# Exploring replacements in a minibinder for a tail fiber assembly protein

The target is a tail fiber assembly protein from Enterobacterales, possibly a single domain of it. Its site consists mostly of loops, mixing nonpolar and charged side chains, and faces a 63-residue binder with two helices.

Target sequence: MRNDKNFTIYVPDEKPYGEVMYLMSEAGEDWYQLQDNYQERTVKLEYEPDGTIIRHSTDVSRLVPVGRSIAEVTSLPDGFEHGEWVFDGQSVRKKVKSHAQHMTDAEAKKQFLTAKATTAIAPLQDALDLDMATKAEKAALLAWKKYRVLLNRVDCTMAPDIDWPAPPK

Starting binder: RREELKKIAKELTEAMQKAYQEFQDRKERGEVTEQETREMLAYLRAGMLILRLIQREIKKLEQ

Modelled complex:
């Protein structure tokens, strides 16, 4: 099972593979030549320096490891998703997020949900302002406004242990 | 045409090498953010995929 690390760009004296960007592993092996050494039926992983797996393919030629690494494994774990799993040099393991990463993810979710609430509120508020709101629209407006107030109170420093308010409906 | 494809591949490769060298010079001066690095790698990946397609077409025309 191969693990070819940290490909960088180089310019060879001879270009046996034509006019392409040539990559060399940290072990000094050419990327295009290395492709022949990978097994046909394995899964090839393209991973970042921190181990985060960002792409996979059974066809190694579909991967482009500039600034990254390539490894092969027999299969992927159940529930595999790019960005959420790492290659540790031997195995594919679920990524352990830092507290800072959890806070960043929580802030993104808070912003996304707040924007959705604002979008839902706008036409309901217009209907109320024009004295055209139905009973159902007035109730929906109140529910969405309450939801947005609760979202604003979410403390993202408590990630990942956040009790997200439920949206209306 | 095979010869036009070779010219395009050469021009694209040279442009990518120049862009990468300029990026590396900035990186040595500490002038590159993580986002700029991701953007450069995405650019290089896109160019390398295009070059792979061009080289495949050149090989077909050599038969």
């Amino acid at each position: 099972m191969r693990n070819d690390k940290n490909f960088t760009i180089y310019v060879p004296d001879e270009k046996p593979y034509g006019e392409v960007m040539y990559l060399m592993s940290e072990a000094g092996e050419d990327w295009y030549q290395l492709q022949d050494n990978y097994q046909e039926r394995t899964v090839k992983l393209e991973y970042e320096p921190d181990g985060t797996i960002i792409r996979h393919s059974t066809d190694v030629s579909r991967l482009v490891p500039v600034g990254r690494s390539i490894a092969e494994v027999t299969s992927l774990p159940d529930g595999f998703e790019h960005g959420e799993w790492v290659f540790d040099g031997q195995s594919v393991r679920k990524k352990v997020k830092s507290h800072a990463q959890h806070m960043t993810d929580a802030e993104a979710k808070k912003q996304f949900l707040t924007a959705k609430a604002t979008t839902a509120i706008a036409p309901l508020q217009d209907a109320l302002d024009l004295d055209m709101a139905t009973k159902a629209e007035k109730a929906a407006l109140l529910a969405w406004k309450k939801y947005r107030v609760l979202l604003n109170r979410v403390d993202c420093t408590m990630a990942p242990d956040i009790d997200w308010p439920a949206p209306p409906k | 045409r095979r010869e036009e494809l070779k010219k395009i591949a050469k021009e694209l490769t040279e442009a990518m090498q120049k862009a990468y060298q300029e990026f590396q010079d900035r990186k040595e001066r500490g002038e590159v953010t993580e986002q700029e690095t991701r953007e450069m790698l995405a650019y290089l990946r896109a160019g390398m995929l295009i070059l792979r397609l061009i080289q495949r077409e050149i090989k077909k025309l050599e038969q």

Every structure and outcome here is computed, not measured in an assay. Each mutant is built from, and compared with, the best design so far, called the parent.

## L44K + R45E

On helix 2, binder Leu44 rests on target Ile9 and Val66. Binder Arg45 forms a salt bridge with target Glu46 and lies against Val64 and the similarly charged Arg55. Would L44K + R45E likely compromise the binder's hold?

Prediction: Yes, severely, so the parent stays. The mutant cannot be placed reliably on the target. Putting charged lysine against two nonpolar side chains is a plausible cause, though the replacements are not separated here.

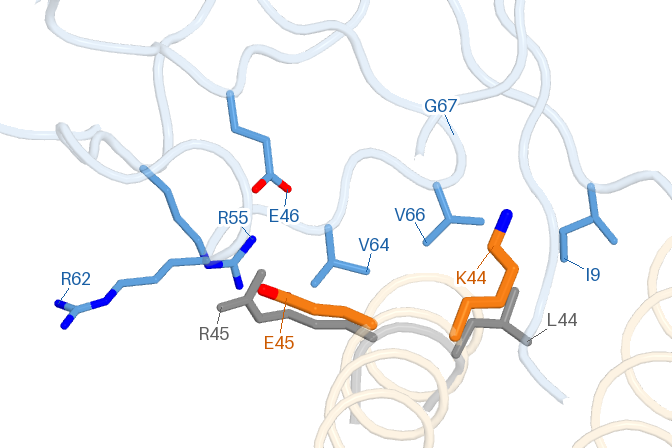
L44K and R45E laid onto the parent's pose near target Ile9, Glu46, Arg55 and Val66, with old side chains gray, new ones orange and target residues blue. Only one of the repeated predictions is pictured each time, with dashes for its possible hydrogen bonds; the discussion ignores those that don't recur across predictions.

## T13V + R52I

Binder Thr13, on helix 1, grazes target Glu19, Val20 and Met21. Binder Arg52, on helix 2, hydrogen-bonds to the backbone of target Ser61. Is T13V + R52I at least as good as the parent?

Prediction: Yes, it surpasses the parent, and both replacements carry forward. Val13 settles against target Glu19 and Val20, while Ile52 makes only glancing contact. Binder Arg45 leaves target Arg55 for Val66, bonding to its backbone near Arg68. Swapping threonine's hydroxyl for a methyl probably improves packing, but either replacement could be responsible.

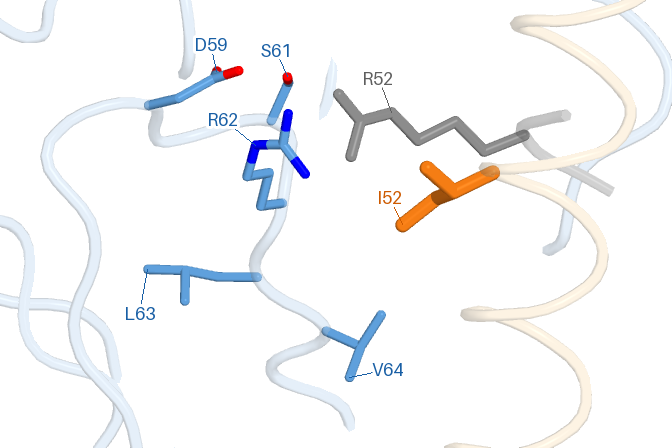
R52I beside target Ser61, Leu63 and Val64.

## R45Y + I52D

Binder Arg45 now lies along target Val64, Val66 and Arg68, while binder Ile52 brushes target Ser61, Leu63 and Val64. Is R45Y + I52D a stronger binder than the parent?

Prediction: No, weaker. Tyr45 hydrogen-bonds to target Arg55 and keeps Val64, but gives up the Val66 backbone bond. Asp52 only grazes target Ser61. The cost may come from tyrosine's different fit or from an unpaired charge near nonpolar residues.

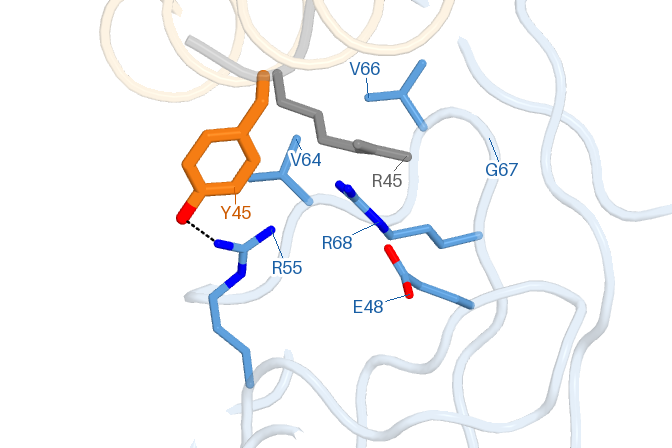
R45Y among target Arg55, Val64, Val66 and Arg68.

## M16L + R56N

Binder Met16, on helix 1, touches target Met21. Binder Arg56, on helix 2, makes a salt bridge to target Asp59, hydrogen-bonds to Ser61 and leans on Arg62. Which way, if any, would M16L + R56N move binding?

Prediction: It stays about level, and the parent is kept. Leu16 still meets target Met21, but Asn56 has no lasting partner, and binder Leu44 loses target Val66. Arginine's bonds may be worth little, perhaps offset by repulsion from target Arg62.

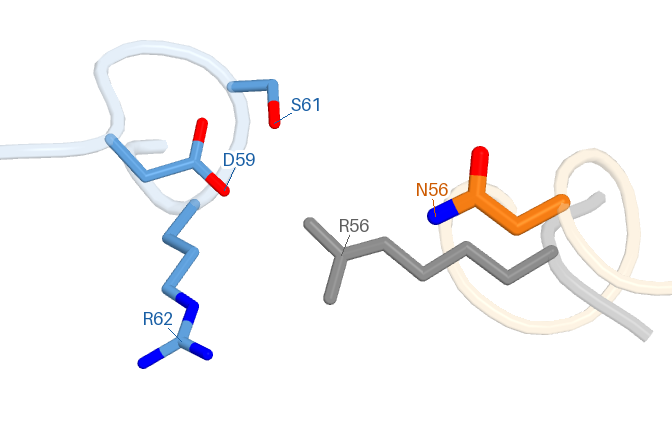
R56N near target Asp59, Ser61 and Arg62.

## L41V + Q55V

On helix 2, binder Leu41 touches target Val66, while binder Gln55 contacts target Val20 and hydrogen-bonds to the Glu19 backbone. Would L41V + Q55V likely loosen the hold?

Prediction: Yes, greatly. The binder shifts, with Val41 against target Arg68 and Val55 against target Gly18, Glu19 and Val20. The bonds to the target backbone at Glu19 and Val66 disappear, and binder Leu44 leaves target Ile9. The shorter valines may seat the helix poorly, though neither can be singled out.

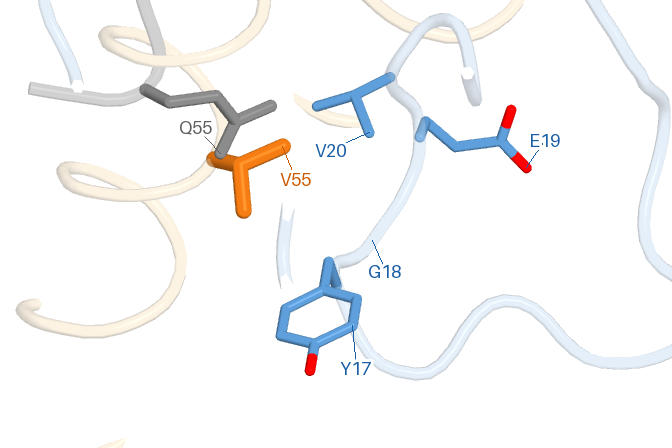
Q55V beside target Gly18, Glu19 and Val20.

## R45V + L51W

Binder Arg45 bonds to the backbone of target Val66, and binder Leu51, further along helix 2, rests on target Val20. Does R45V + L51W at least match the parent?

Prediction: No, it falls far short. Val45 scarcely reaches the target. Trp51 keeps target Val20, but binder Gln55 loses target Glu19 and Val20, and binder Lys10 also leaves Glu19. Valine may be too short, or tryptophan's bulk may hold its neighbors off the loop.

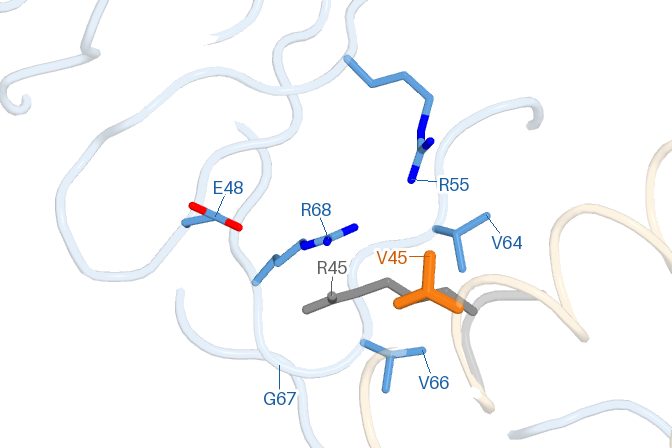
R45V facing target Arg55, Val64, Val66 and Arg68.

## Y20S + Q55R

Binder Tyr20, on helix 1, covers target Ile9, and binder Gln55 engages target Glu19 and Val20. Does Y20S + Q55R bind more strongly than the parent?

Prediction: No, about equally, so the parent stays. Ser20 hardly reaches target Ile9, and Arg55 keeps target Val20 without the backbone bond. Binder Ile52 gains target Arg62 as binder Leu51 loses target Val20. The ring and the bond both seem dispensable, unless gains mask losses.

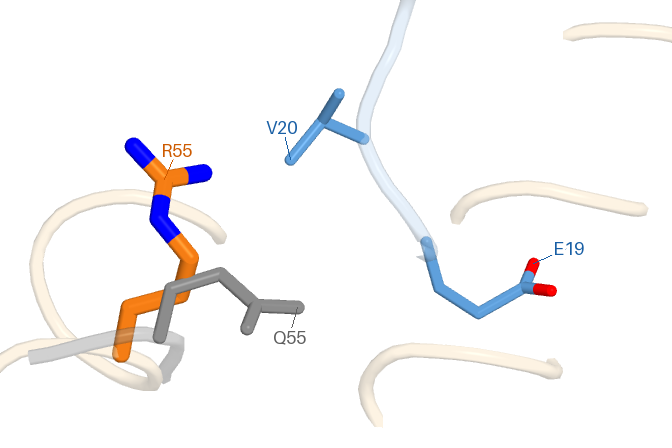
Q55R next to target Glu19 and Val20.

## L41V + L44V

Binder Leu41 and Leu44, a helical turn apart, share target Val66, and Leu44 also reaches target Ile9. In what direction, if any, would L41V + L44V move binding?

Prediction: Sharply downward. Val41 retains only faint contact, Val44 keeps target Val66 but loses Ile9, and binder Arg45 lets go of target Val66 and Arg68. Valine is nonpolar too, so this patch probably needs leucine's reach or its greater ease in a helix.

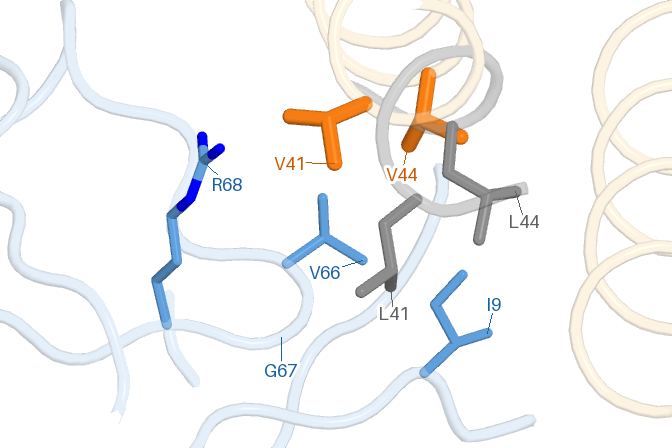
L41V and L44V near target Ile9, Val66 and Arg68.

## V13A + M48W

Binder Val13 sits against target Glu19 and Val20. Binder Met48, midway along helix 2, nestles among target Met21, Leu23, Val64 and Val66. Is V13A + M48W likely to compromise the hold?

Prediction: Yes, badly. Ala13 just grazes target Glu19. Trp48 hydrogen-bonds to target Tyr32 but loses Leu23 and Val66, and the binder shifts. A rigid ring probably fits less well than flexible methionine, while alanine may leave a gap.

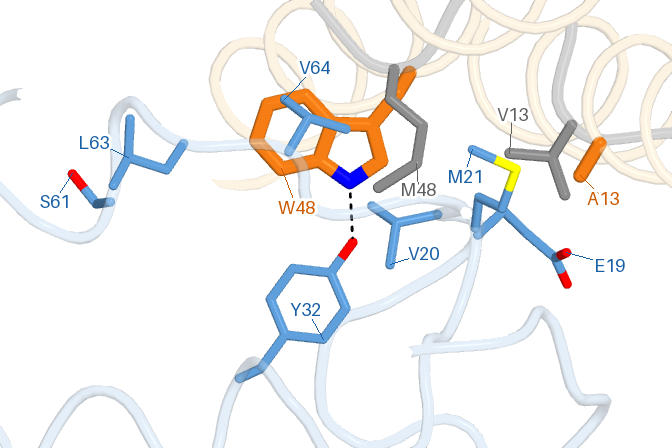
V13A and M48W with target Glu19, Val20, Met21, Tyr32 and Val64.

## R45Y + I52Q

Binder Arg45 spans target Val64, Val66 and Arg68, and binder Ile52 skims target Ser61, Leu63 and Val64. With the parent as the bar, does R45Y + I52Q clear it?

Prediction: No, it misses by a wide margin. Tyr45 again trades the backbone of target Val66 for Arg55, and Gln52 skims the same residues as before. Two setbacks cast suspicion on tyrosine, but both mutants also make binder position 52 polar. The contacts do not explain why this loss is larger.

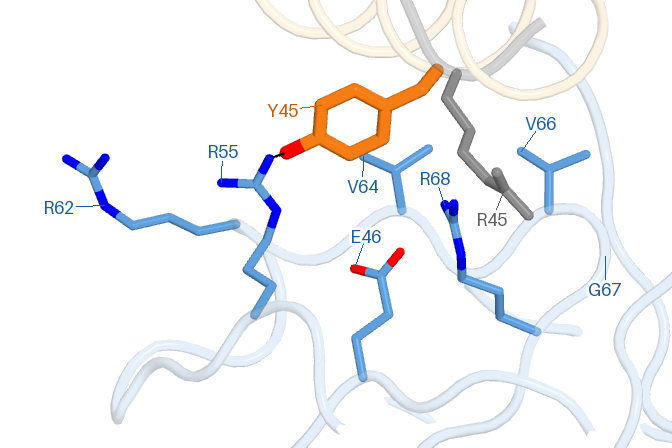
R45Y near target Glu46, Arg55, Val64 and Val66.

## R45E + L53A

Binder Arg45 bonds to the backbone of target Val66 close to the positive Arg68. Binder Leu53, also on helix 2, has no lasting target contact. Is R45E + L53A stronger than the parent?

Prediction: No, roughly equivalent, and it is not kept. Glu45 retains target Val64 and forms salt bridges with Arg55 and Arg68, despite the nearby Glu46. Ala53 stays unengaged. The bridges plausibly compensate for the lost bond, which points to L44K as the main trouble in L44K + R45E, although that mutant has a different parent.

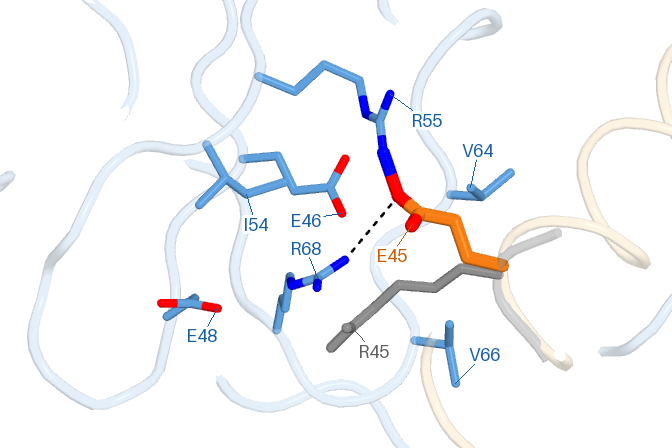
R45E among target Glu46, Arg55, Val64 and Arg68.

## R38A + K60R

Binder Arg38 and Lys60, toward opposite ends of helix 2, have no regular partners on the target. Would R38A + K60R move binding either way?

Prediction: No, it stays about where it is, and the parent remains. Neither new side chain engages the target, which probably explains the indifference.

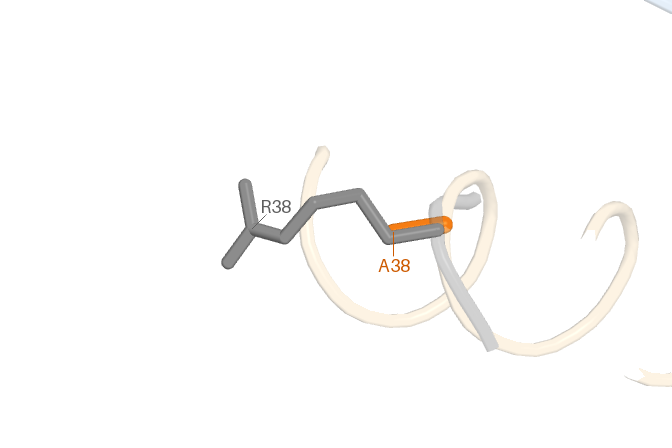
R38A, with no target residue near enough to draw.

## V13S + Q24K

On helix 1, binder Val13 contacts target Glu19 and Val20, while binder Gln24 has no consistent partner. Would V13S + Q24K likely weaken the hold?

Prediction: Yes, by a lot. Ser13 only brushes the target loop and Lys24 remains free, though binder Gln55 adds packing against target Gly18 and Glu19. Losing valine's nonpolar bulk is the likelier cause.

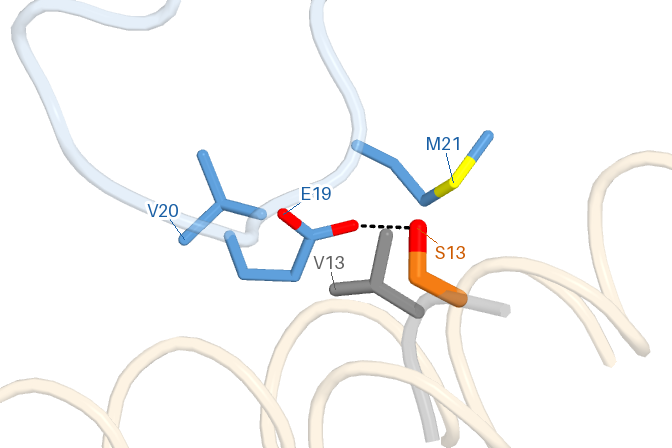
V13S beside target Glu19, Val20 and Met21.

## A9I + L49I

Binder Ala9, on helix 1, grazes target Glu19, and binder Leu49, on helix 2, touches target Val64. Is A9I + L49I at least the parent's equal?

Prediction: Yes, it roughly matches the parent without displacing it. Ile9 reaches target Glu19 and Ile49 keeps target Val64. Lost contacts may cancel the gain, as binder Met48 leaves target Val66 and binder Leu51 and Gln55 leave target Val20.

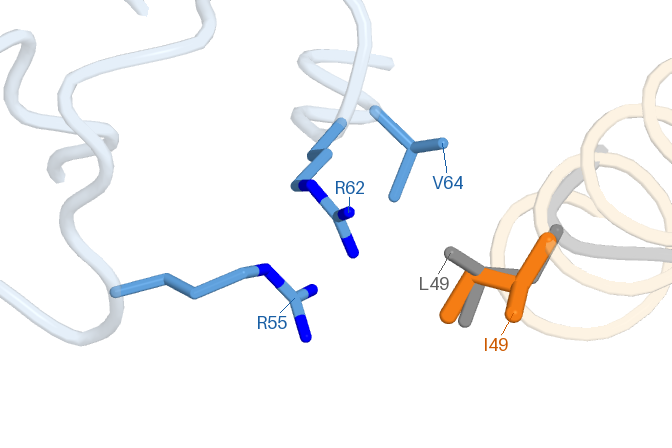
L49I near target Arg55, Arg62 and Val64.

## V13N + R45M

Binder Val13 rests on target Glu19 and Val20, and binder Arg45 on target Val64, Val66 and Arg68. Does V13N + R45M make a stronger binder?

Prediction: No, a much weaker one. Asn13 hydrogen-bonds to target Glu19 and the Val20 backbone, while Met45 keeps only target Val64. Nearby packing rearranges, with binder Leu44 losing target Ile9. The new bonds may not repay the cost of stripping water from asparagine, and methionine offers no substitute for arginine's hydrogen bond.

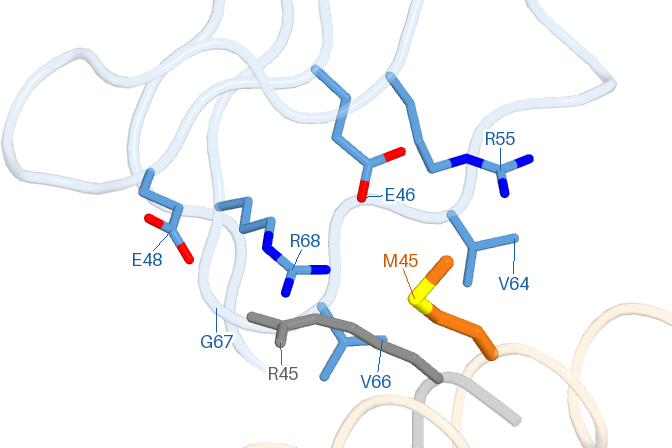
R45M facing target Arg55, Val64, Val66 and Arg68.

## A9S + Q17L

On helix 1, binder Ala9 lightly touches target Glu19, and binder Gln17 lies against target Met21. In what direction, if any, would A9S + Q17L move binding?

Prediction: Upward, and this mutant becomes the parent. Leu17 keeps target Met21 and adds Val11, while Ser9 remains marginal. Broader nonpolar packing by leucine is the likely reason, although neither replacement is tested alone.

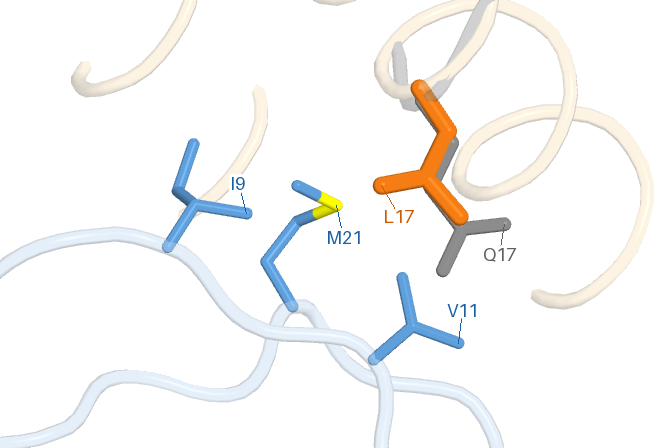
Q17L beside target Ile9, Val11 and Met21.

## L12K + D25E

Binder Leu12 and Asp25, both on helix 1, make no sustained contact with the target. Would L12K + D25E likely compromise the hold?

Prediction: Unlikely; the hold stays about the same, and the parent is retained. Neither new residue engages the target. Binder Arg56 loses its salt bridge to target Asp59 and its closeness to Arg62, again suggesting that these add little together.

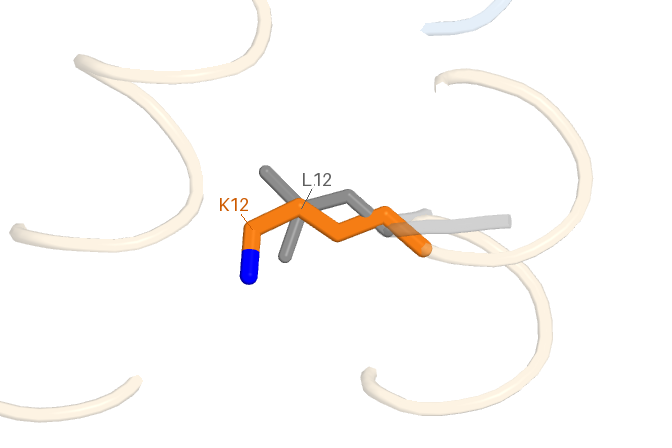
L12K, with no target residue within drawing range.

## The resulting design

The best design carries A9S + T13V + Q17L + R52I. It is predicted to bind far better than the starting binder, with a confidently modelled interface.

Final binder: RREELKKISKELVEAMLKAYQEFQDRKERGEVTEQETREMLAYLRAGMLILILIQREIKKLEQ

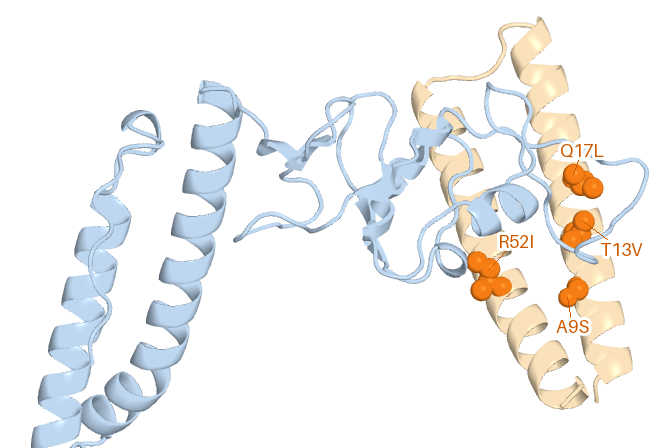
The final complex, with the target pale blue, the binder pale orange and side chains that differ from the start as orange spheres.

## What does this target want from a binder?

The predictions favor closely fitted nonpolar side chains, though paired replacements make each assignment an inference. On helix 2, they favor flexible Met48 among target Met21, Leu23, Val64 and Val66, and Leu44 across target Ile9 and Val66, with binder Leu41 and Leu51 left in place. On helix 1, they favor Val13 against target Glu19 and Val20, and Leu17 against target Val11 and Met21.

Binder position 45 does best with a charged side chain that finds a partner, either arginine bonding to the backbone of target Val66 or glutamate bridging target Arg55 and Arg68. Isoleucine suits binder position 52 despite little contact. Binder positions 16 and 49 accept similar nonpolar residues, while 20 and 56 can shed their contacts, and 55 accepts arginine.

The predictions argue against charge at binder position 44, shortening to valine at 41 together with 44 or 55, tryptophan at 48 or 51, and small or polar residues at 13. Tyrosine, valine and methionine at 45 appear only in mutants predicted to be weaker. A new hydrogen bond is a poor bargain in these models when it comes with the loss of existing nonpolar packing.